A minibinder against an ERCC4 domain-containing protein

The starting design is a 64-residue minibinder with three helices, and it sits against a largely helical surface of its target, an ERCC4 domain-containing protein from Bacillales. All structures and binding effects described here are computed predictions, and none is an experimental measurement.

Target sequence: MIHYHYADKEIEEILKTMKIVIDTRENVNGHILDYLHQKGVQVKNQKVDHGDYGCMIPKNDELGIPRDIYLNSFVERKAHIDEITGNLQKDTRQAFENELIRSQNSRFVLLVEDKDGYSKMINGKYRSRYNPLALLGTLNTFKARYGFEIVYLDNKFSGNWIYHHFYYQMKNYLKRGGF

Starting design: SEDLSDEEIEELSEIQLEKARKYFREEMADDFPLSEEEFMNVARETLASMDRPTLVQFLRAGMQ

Predicted starting complex, target first:
């Protein structure tokens, strides 16, 4: 394995070229795009195999980046807890599980834009008749089997969360020099 | 009111577990990766993991 060593100043310059990858099928994300624009973060629209958001550093000979570098890390956005209960319905559960299977060798996060989403699951406060204990059990089973995490937050923080989630992963990756 | 006796918690927990078993049989058993017995162990572990305030809230919500 070739070990690259970047000085701290070089890492800072490389990170300025970082792009948030957005799946071409992602929509209704203006609040995230607004945050990224205000932060000066570039976006790359691209079809992805799983998830809605990823991260990359483009090839740059001047900065010593010999080819495009993609993190093996993805974020799937769910706009409300009701999307989770909908995905887990009998008719759609297998397709949702298949996506989780494809994601299991990556760092994968379900970002649920519903700050009270966990409380809603406990209290059965969602639109479907999904049994609350079965819902909790299903999510815990899938988390254990496929290794993803779930984050619940207010959607006004989604852009900030996604950016910093990827930024520090990329920064740490560059510090390790392990391409 | 806000609290439940230990006996009430045991009774309501068994009711919730049987509701989850019925839901699994009707909606999940054809395609879920666990057997019914394995799923019911997950359900029991889920209840056992709740601290008392959370468990009481969960059981009260299930009475509605």
């Amino acid at each position: 394995m070739i070990h690259y060593h970047y000085a701290d100043k070089e890492i800072e310059e490389i990170l300025k070229t970082m792009k948030i990858v957005i799946d071409t099928r992602e929509n209704v994300n203006g609040h995230i795009l607004d945050y990224l624009h205000q932060k000066g973060v570039q976006v790359k629209n691209q079809k992805v195999d799983h998830g809605d958001y990823g991260c990359m550093i483009p090839k740059n000979d001047e900065l010593g980046i010999p080819r495009d570098i993609y993190l093996n890390s993805f974020v799937e956005r769910k706009a409300h807890i009701d999307e989770i209960t909908g995905n887990l319905q009998k008719d759609t559960r297998q397709a949702f599980e298949n996506e989780l299977i494809r994601s299991q060798n990556s760092r994968f996060v379900l970002l649920v834009e519903d700050k009270d989403g966990y409380s809603k699951m406990i209290n059965g406060k969602y639109r479907s008749r999904y049994n609350p204990l079965a819902l909790l059990g299903t999510l815990n089973t899938f988390k254990a089997r496929y290794g993803f995490e779930i984050v619940y937050l207010d959607n006004k923080f989604s852009g900030n969360w996604i950016y910093h989630h990827f930024y520090y992963q990329m920064k740490n990756y560059l510090k390790r020099g392990g391409f | 009111s806000e609290d439940l006796s230990d006996e009430e918690i045991e009774e309501l927990s068994e009711i919730q577990l049987e509701k989850a078993r019925k839901y699994f049989r009707e909606e999940m058993a054809d395609d879920f990766p666990l057997s019914e017995e394995e799923f019911m162990n997950v359900a029991r572990e889920t209840l056992a993991s709740m601290d008392r305030p959370t468990l009481v809230q969960f059981l009260r919500a299930g009475m509605q």

All three binder helices converge on the target's L133, surrounding it with L17, A20, A43, T46, L47 and F58. Further along that target helix, the binder's F39 lies against A134 and its V42 against G137. The binder's first helix and the following loop reach a region that includes target R93, T138 and F142, while its third helix rests on target I122 and N123. Throughout, residues numbered up to 64 are the binder's and higher numbers are the target's. Each new design is made from the best one so far, called the reference, and compared with it.

Of the starting design and its D31Y variant, the better predicted binder is the starting design. D31, in the loop after the first helix, forms a salt bridge with target R93. Tyrosine offers a bulky, neutral ring in place of the carboxylate, and it cannot be placed with confidence. Loss of the charge pair is a likely cause, and D31 stays.

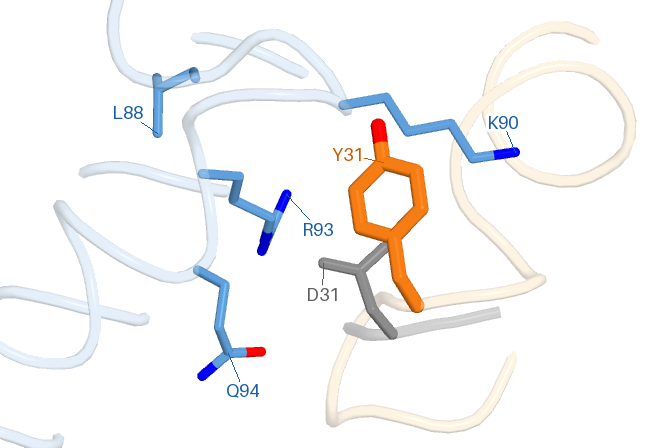
D31Y near target L88, K90, R93 and Q94, with the old side chain in gray, the new one in orange and the target's residues in blue. Only one of the repeated predictions is pictured each time, with dashes for its possible hydrogen bonds; some don't hold up in repeat predictions, and the text doesn't count them.

T46V, compared with the reference, is predicted to enhance affinity for the target. This position in the second helix touches target L133 and L136 both before and after the replacement. Valine has nearly the shape of threonine but carries a methyl in place of the hydroxyl, which probably suits two leucine neighbors better. The T46V design becomes the reference.

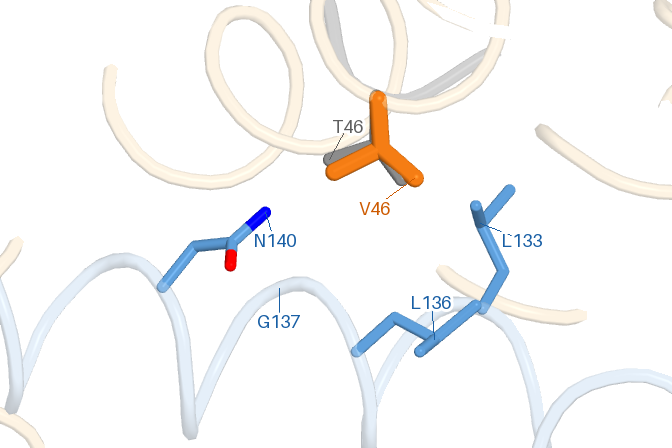
T46V with target L133, L136, G137 and N140.

F39S is flagged by the prediction as probably far looser than the reference. In the reference, the ring of F39 extends from the second helix over target A134 and G137. Such small residues leave a shallow patch that a broad side chain can cover. Serine is short and polar, so it presumably leaves that patch bare, though the model gives no reliable arrangement to inspect.

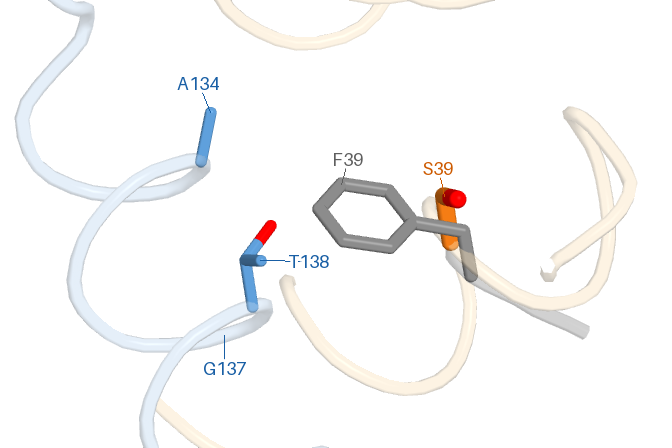
F39S with target A134, G137 and T138.

For V42N, the computed effect on binding is strongly unfavorable. V42 sits one turn beyond F39 and rests on target G137, where the lack of a side chain lets it approach the backbone. The asparagine has no dependable modelled position. A reasonable reading is that its amide is costly to bury in a close, nonpolar contact, and valine is kept.

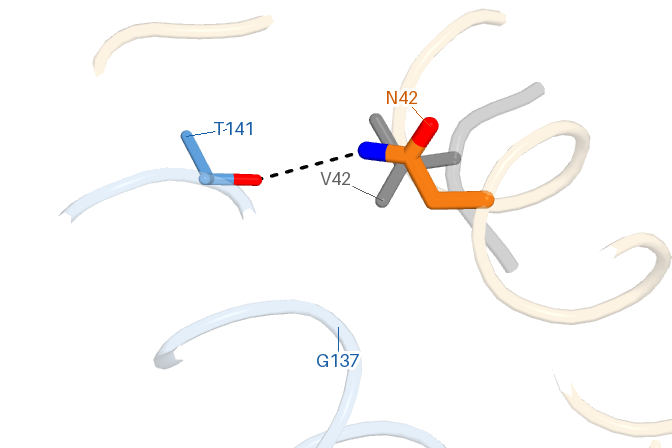
V42N with target G137 and T141.

With F39T, predicted binding weakens sharply. The phenylalanine's contacts with target A134 and G137 again give way to an uncertain structure. Threonine has one more methyl than serine, but it is still small and polar, and apparently no substitute for the ring.

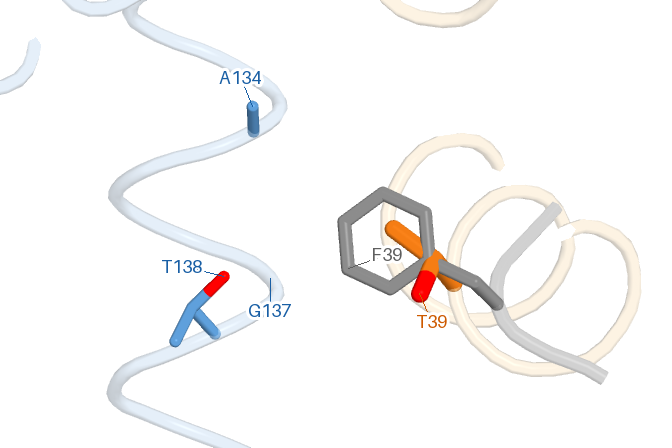
F39T with target A134, G137 and T138.

Between the reference and the A61E variant, the reference is expected to bind better. A61, in the third helix, lies against target N123. Glutamate keeps that contact and adds a salt bridge to target K125, so the contacts alone do not explain the decline. An exposed charge pair may repay little of the cost of ordering and partly desolvating a long side chain. The alanine stays.

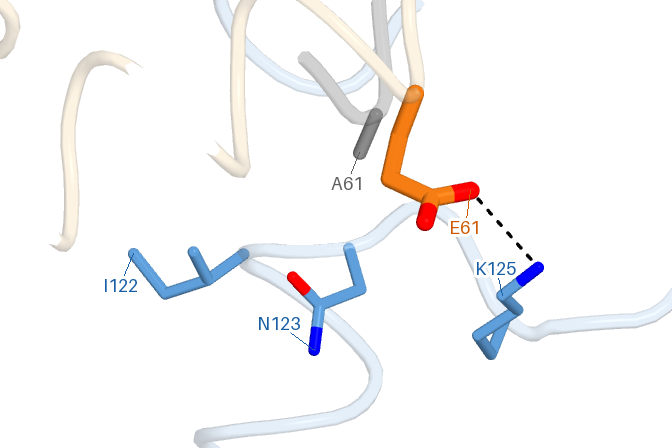
A61E with target I122, N123 and K125.

Relative to the reference, F39I is predicted to reduce affinity greatly. Where phenylalanine covers target A134 and G137, isoleucine finds no well-defined placement. This design adds something to the serine and threonine results, because isoleucine is thoroughly hydrophobic. Being nonpolar seems insufficient here, and the reach and flat face of the ring probably matter as well.

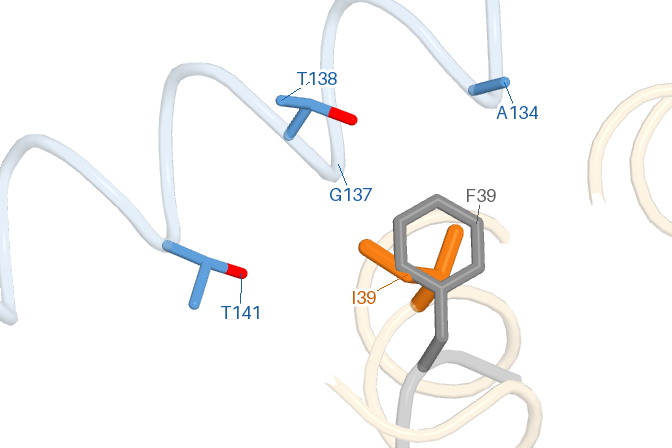
F39I with target A134, G137, T138 and T141.

R44K comes out in the prediction as probably indistinguishable from the reference. Although position 44 is in the second helix, neither arginine nor lysine makes a lasting contact with the target. A replacement that keeps the charge at such a site has little to alter, and the reference retains R44.

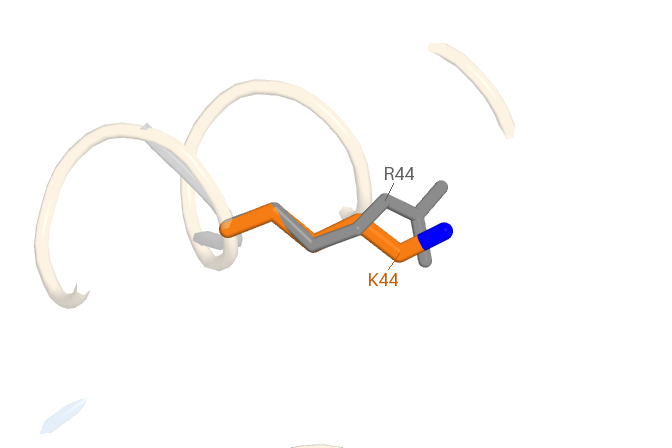
R44K, with no target residue close enough to be drawn.

The predicted effect of M50V on binding is unfavorable. M50, in the loop between the second and third helices, only grazes target I122 and L136, and valine keeps just the light touch on I122. Two other interactions also disappear: binder V46 no longer meets target L133, and binder Q57 loses its hydrogen bond to target N123. The long methionine may therefore help seat the surrounding helices, despite contributing little direct contact. It is retained.

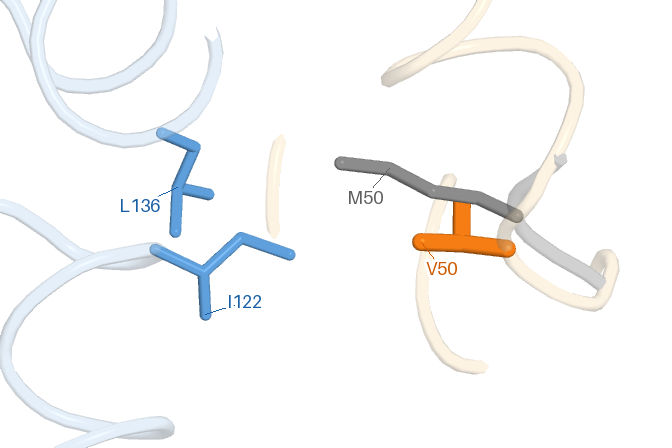
M50V with target I122 and L136.

With V46A, modelled binding weakens. Valine touches both L133 and L136 of the target, whereas alanine reaches only L136. Taken with the original threonine, this suggests that the position needs both nonpolar character and enough bulk to span the two leucines. Valine supplies both and remains in the reference.

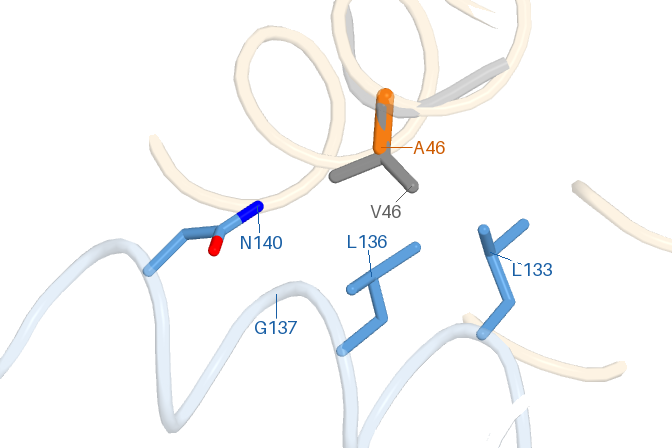
V46A with target L133, L136, G137 and N140.

Of the reference and the M28Y variant, the reference is by far the better predicted binder. M28, at the end of the first helix, leans on target R93, the same arginine that binder D31 pairs with and binder E27 engages through a backbone hydrogen bond. The variant's geometry is unresolved. A flexible methionine can mold itself along an arginine side chain, and a wider, rigid tyrosine may upset this cluster.

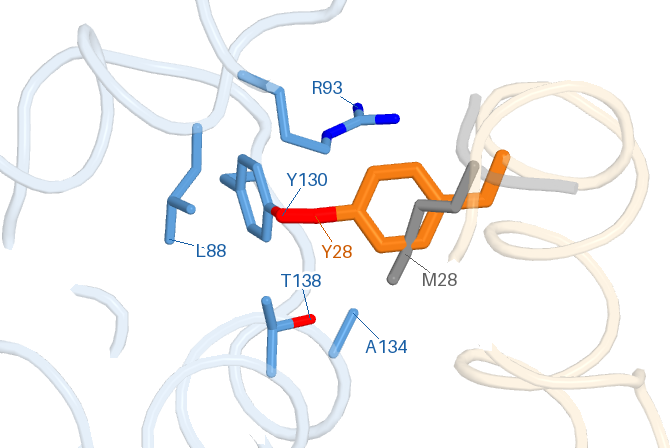
M28Y with target L88, R93, Y130, A134 and T138.

Y23L, set against the reference, is predicted to lower affinity by a wide margin. Y23 projects from the first helix onto target Y130, N131 and A134, where a loop runs into the central target helix. The model cannot say with confidence where the leucine sits. It is shorter and has neither the flat ring nor the hydroxyl, and this one design cannot tell us which loss matters most. Y23 stays.

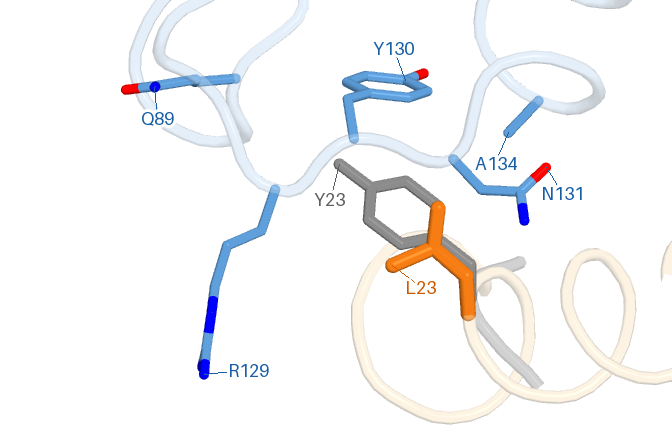
Y23L with target Q89, R129, Y130, N131 and A134.

The prediction flags A43L as probably tighter than the reference. Both alanine and leucine at this second-helix position contact target L133. The partner is unchanged, but the larger side chain plausibly encloses it more fully. Binder Q57 gives up its packing against target N123, evidently a tolerable loss. This design, carrying A43L+T46V, becomes the reference.

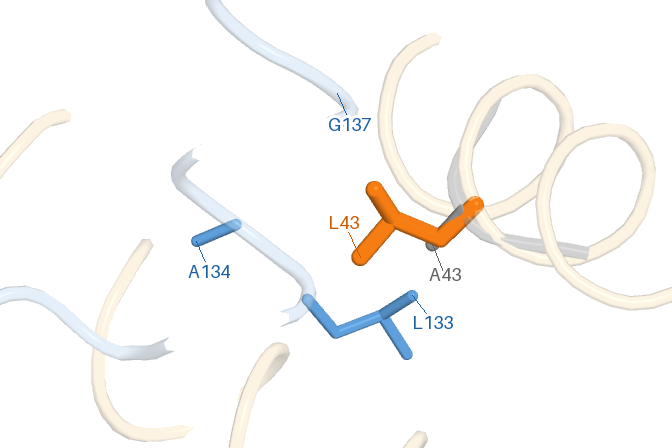
A43L with target L133, A134 and G137.

For F39D, the computed verdict is strongly unfavorable. The ring's contacts with target A134 and G137 vanish, and aspartate holds no stable contact of its own. The changes also spread through the binder: M28 shifts from target R93 to K90, the backbone hydrogen bond with R93 passes from E27 to D31, F32 leaves target T138, and F24 gains a contact with target A134. This looks like an interface resettling around a missing ring, with a small charged group poorly suited to the vacancy. F39 is kept.

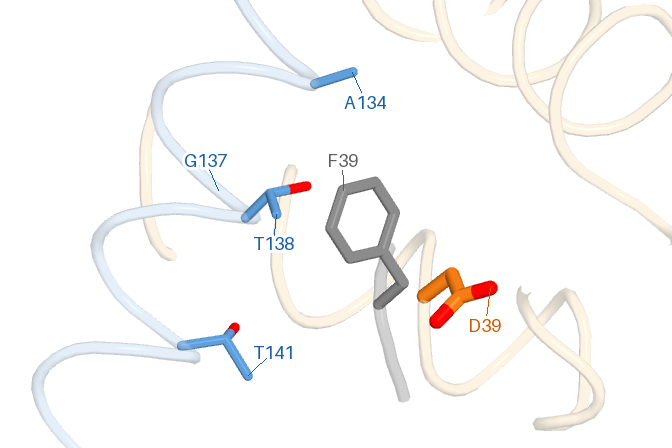
F39D with target A134, G137, T138 and T141.

With F32Q, predicted binding falls steeply. F32, in the loop after the first helix, nestles against target T138, T141 and F142, while glutamine makes no persistent contact. Its binder neighbors let go too, P33 of target E97 and F142, and L34 of target T141. Binder Q57 regains its packing on target N123, but that does not compensate. The phenylalanine probably anchors the whole loop, and the replacement is not carried forward.

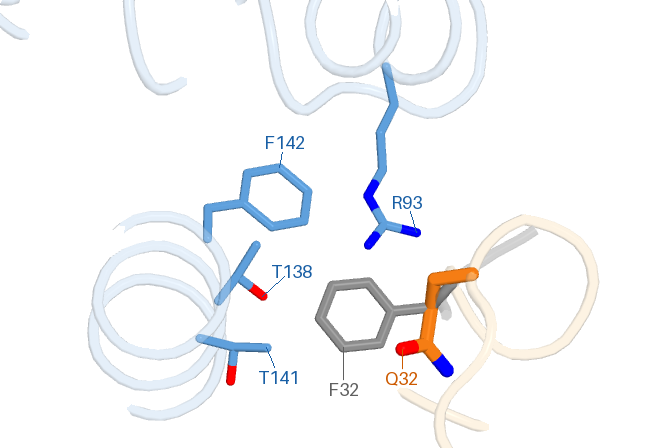
F32Q with target R93, T138, T141 and F142.

The best design overall is A43L+T46V. It is predicted to bind far better than the starting design, and its interface is modelled with confidence.

Final design: SEDLSDEEIEELSEIQLEKARKYFREEMADDFPLSEEEFMNVLREVLASMDRPTLVQFLRAGMQ

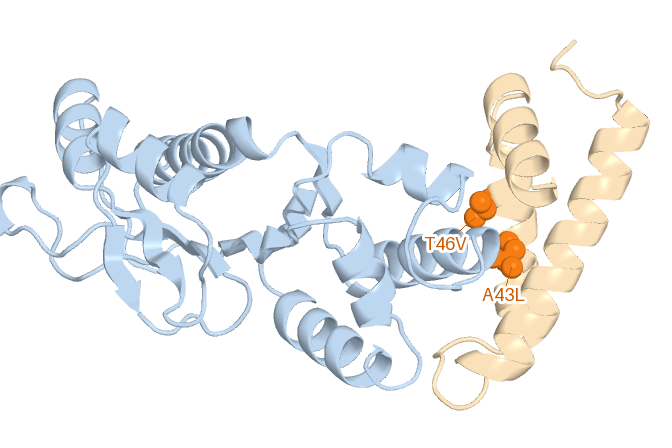
The whole final complex, with the target in pale blue, the binder in pale orange and the side chains changed by A43L+T46V as orange spheres.

What the predictions favor against this target is close, nonpolar coverage of the helix that runs through its L133, L136 and G137. Both gains come from improving contacts already present on the binder's second helix, with leucine at 43 against L133 and valine at 46 spanning L133 and L136. Around them, the predictions favor three aromatic binder residues: Y23 by target Y130 and N131, F32 against T138, T141 and F142, and F39 over A134 and G137. The evidence is fullest for F39, where polar, charged and branched hydrophobic replacements all fare much worse. The preferred binder also keeps a compact, nonpolar valine at 42, a flexible methionine at 28 and an aspartate at 31 to engage target R93, and a methionine at 50 that may support the packing nearby.

The predictions argue against removing any of those three rings, putting polar side chains at 42 or 46, shortening 46 or 50, and introducing tyrosine at 28 or 31. They also prefer alanine to glutamate at 61, even though glutamate adds a salt bridge, so a new contact alone is no reason to expect tighter binding.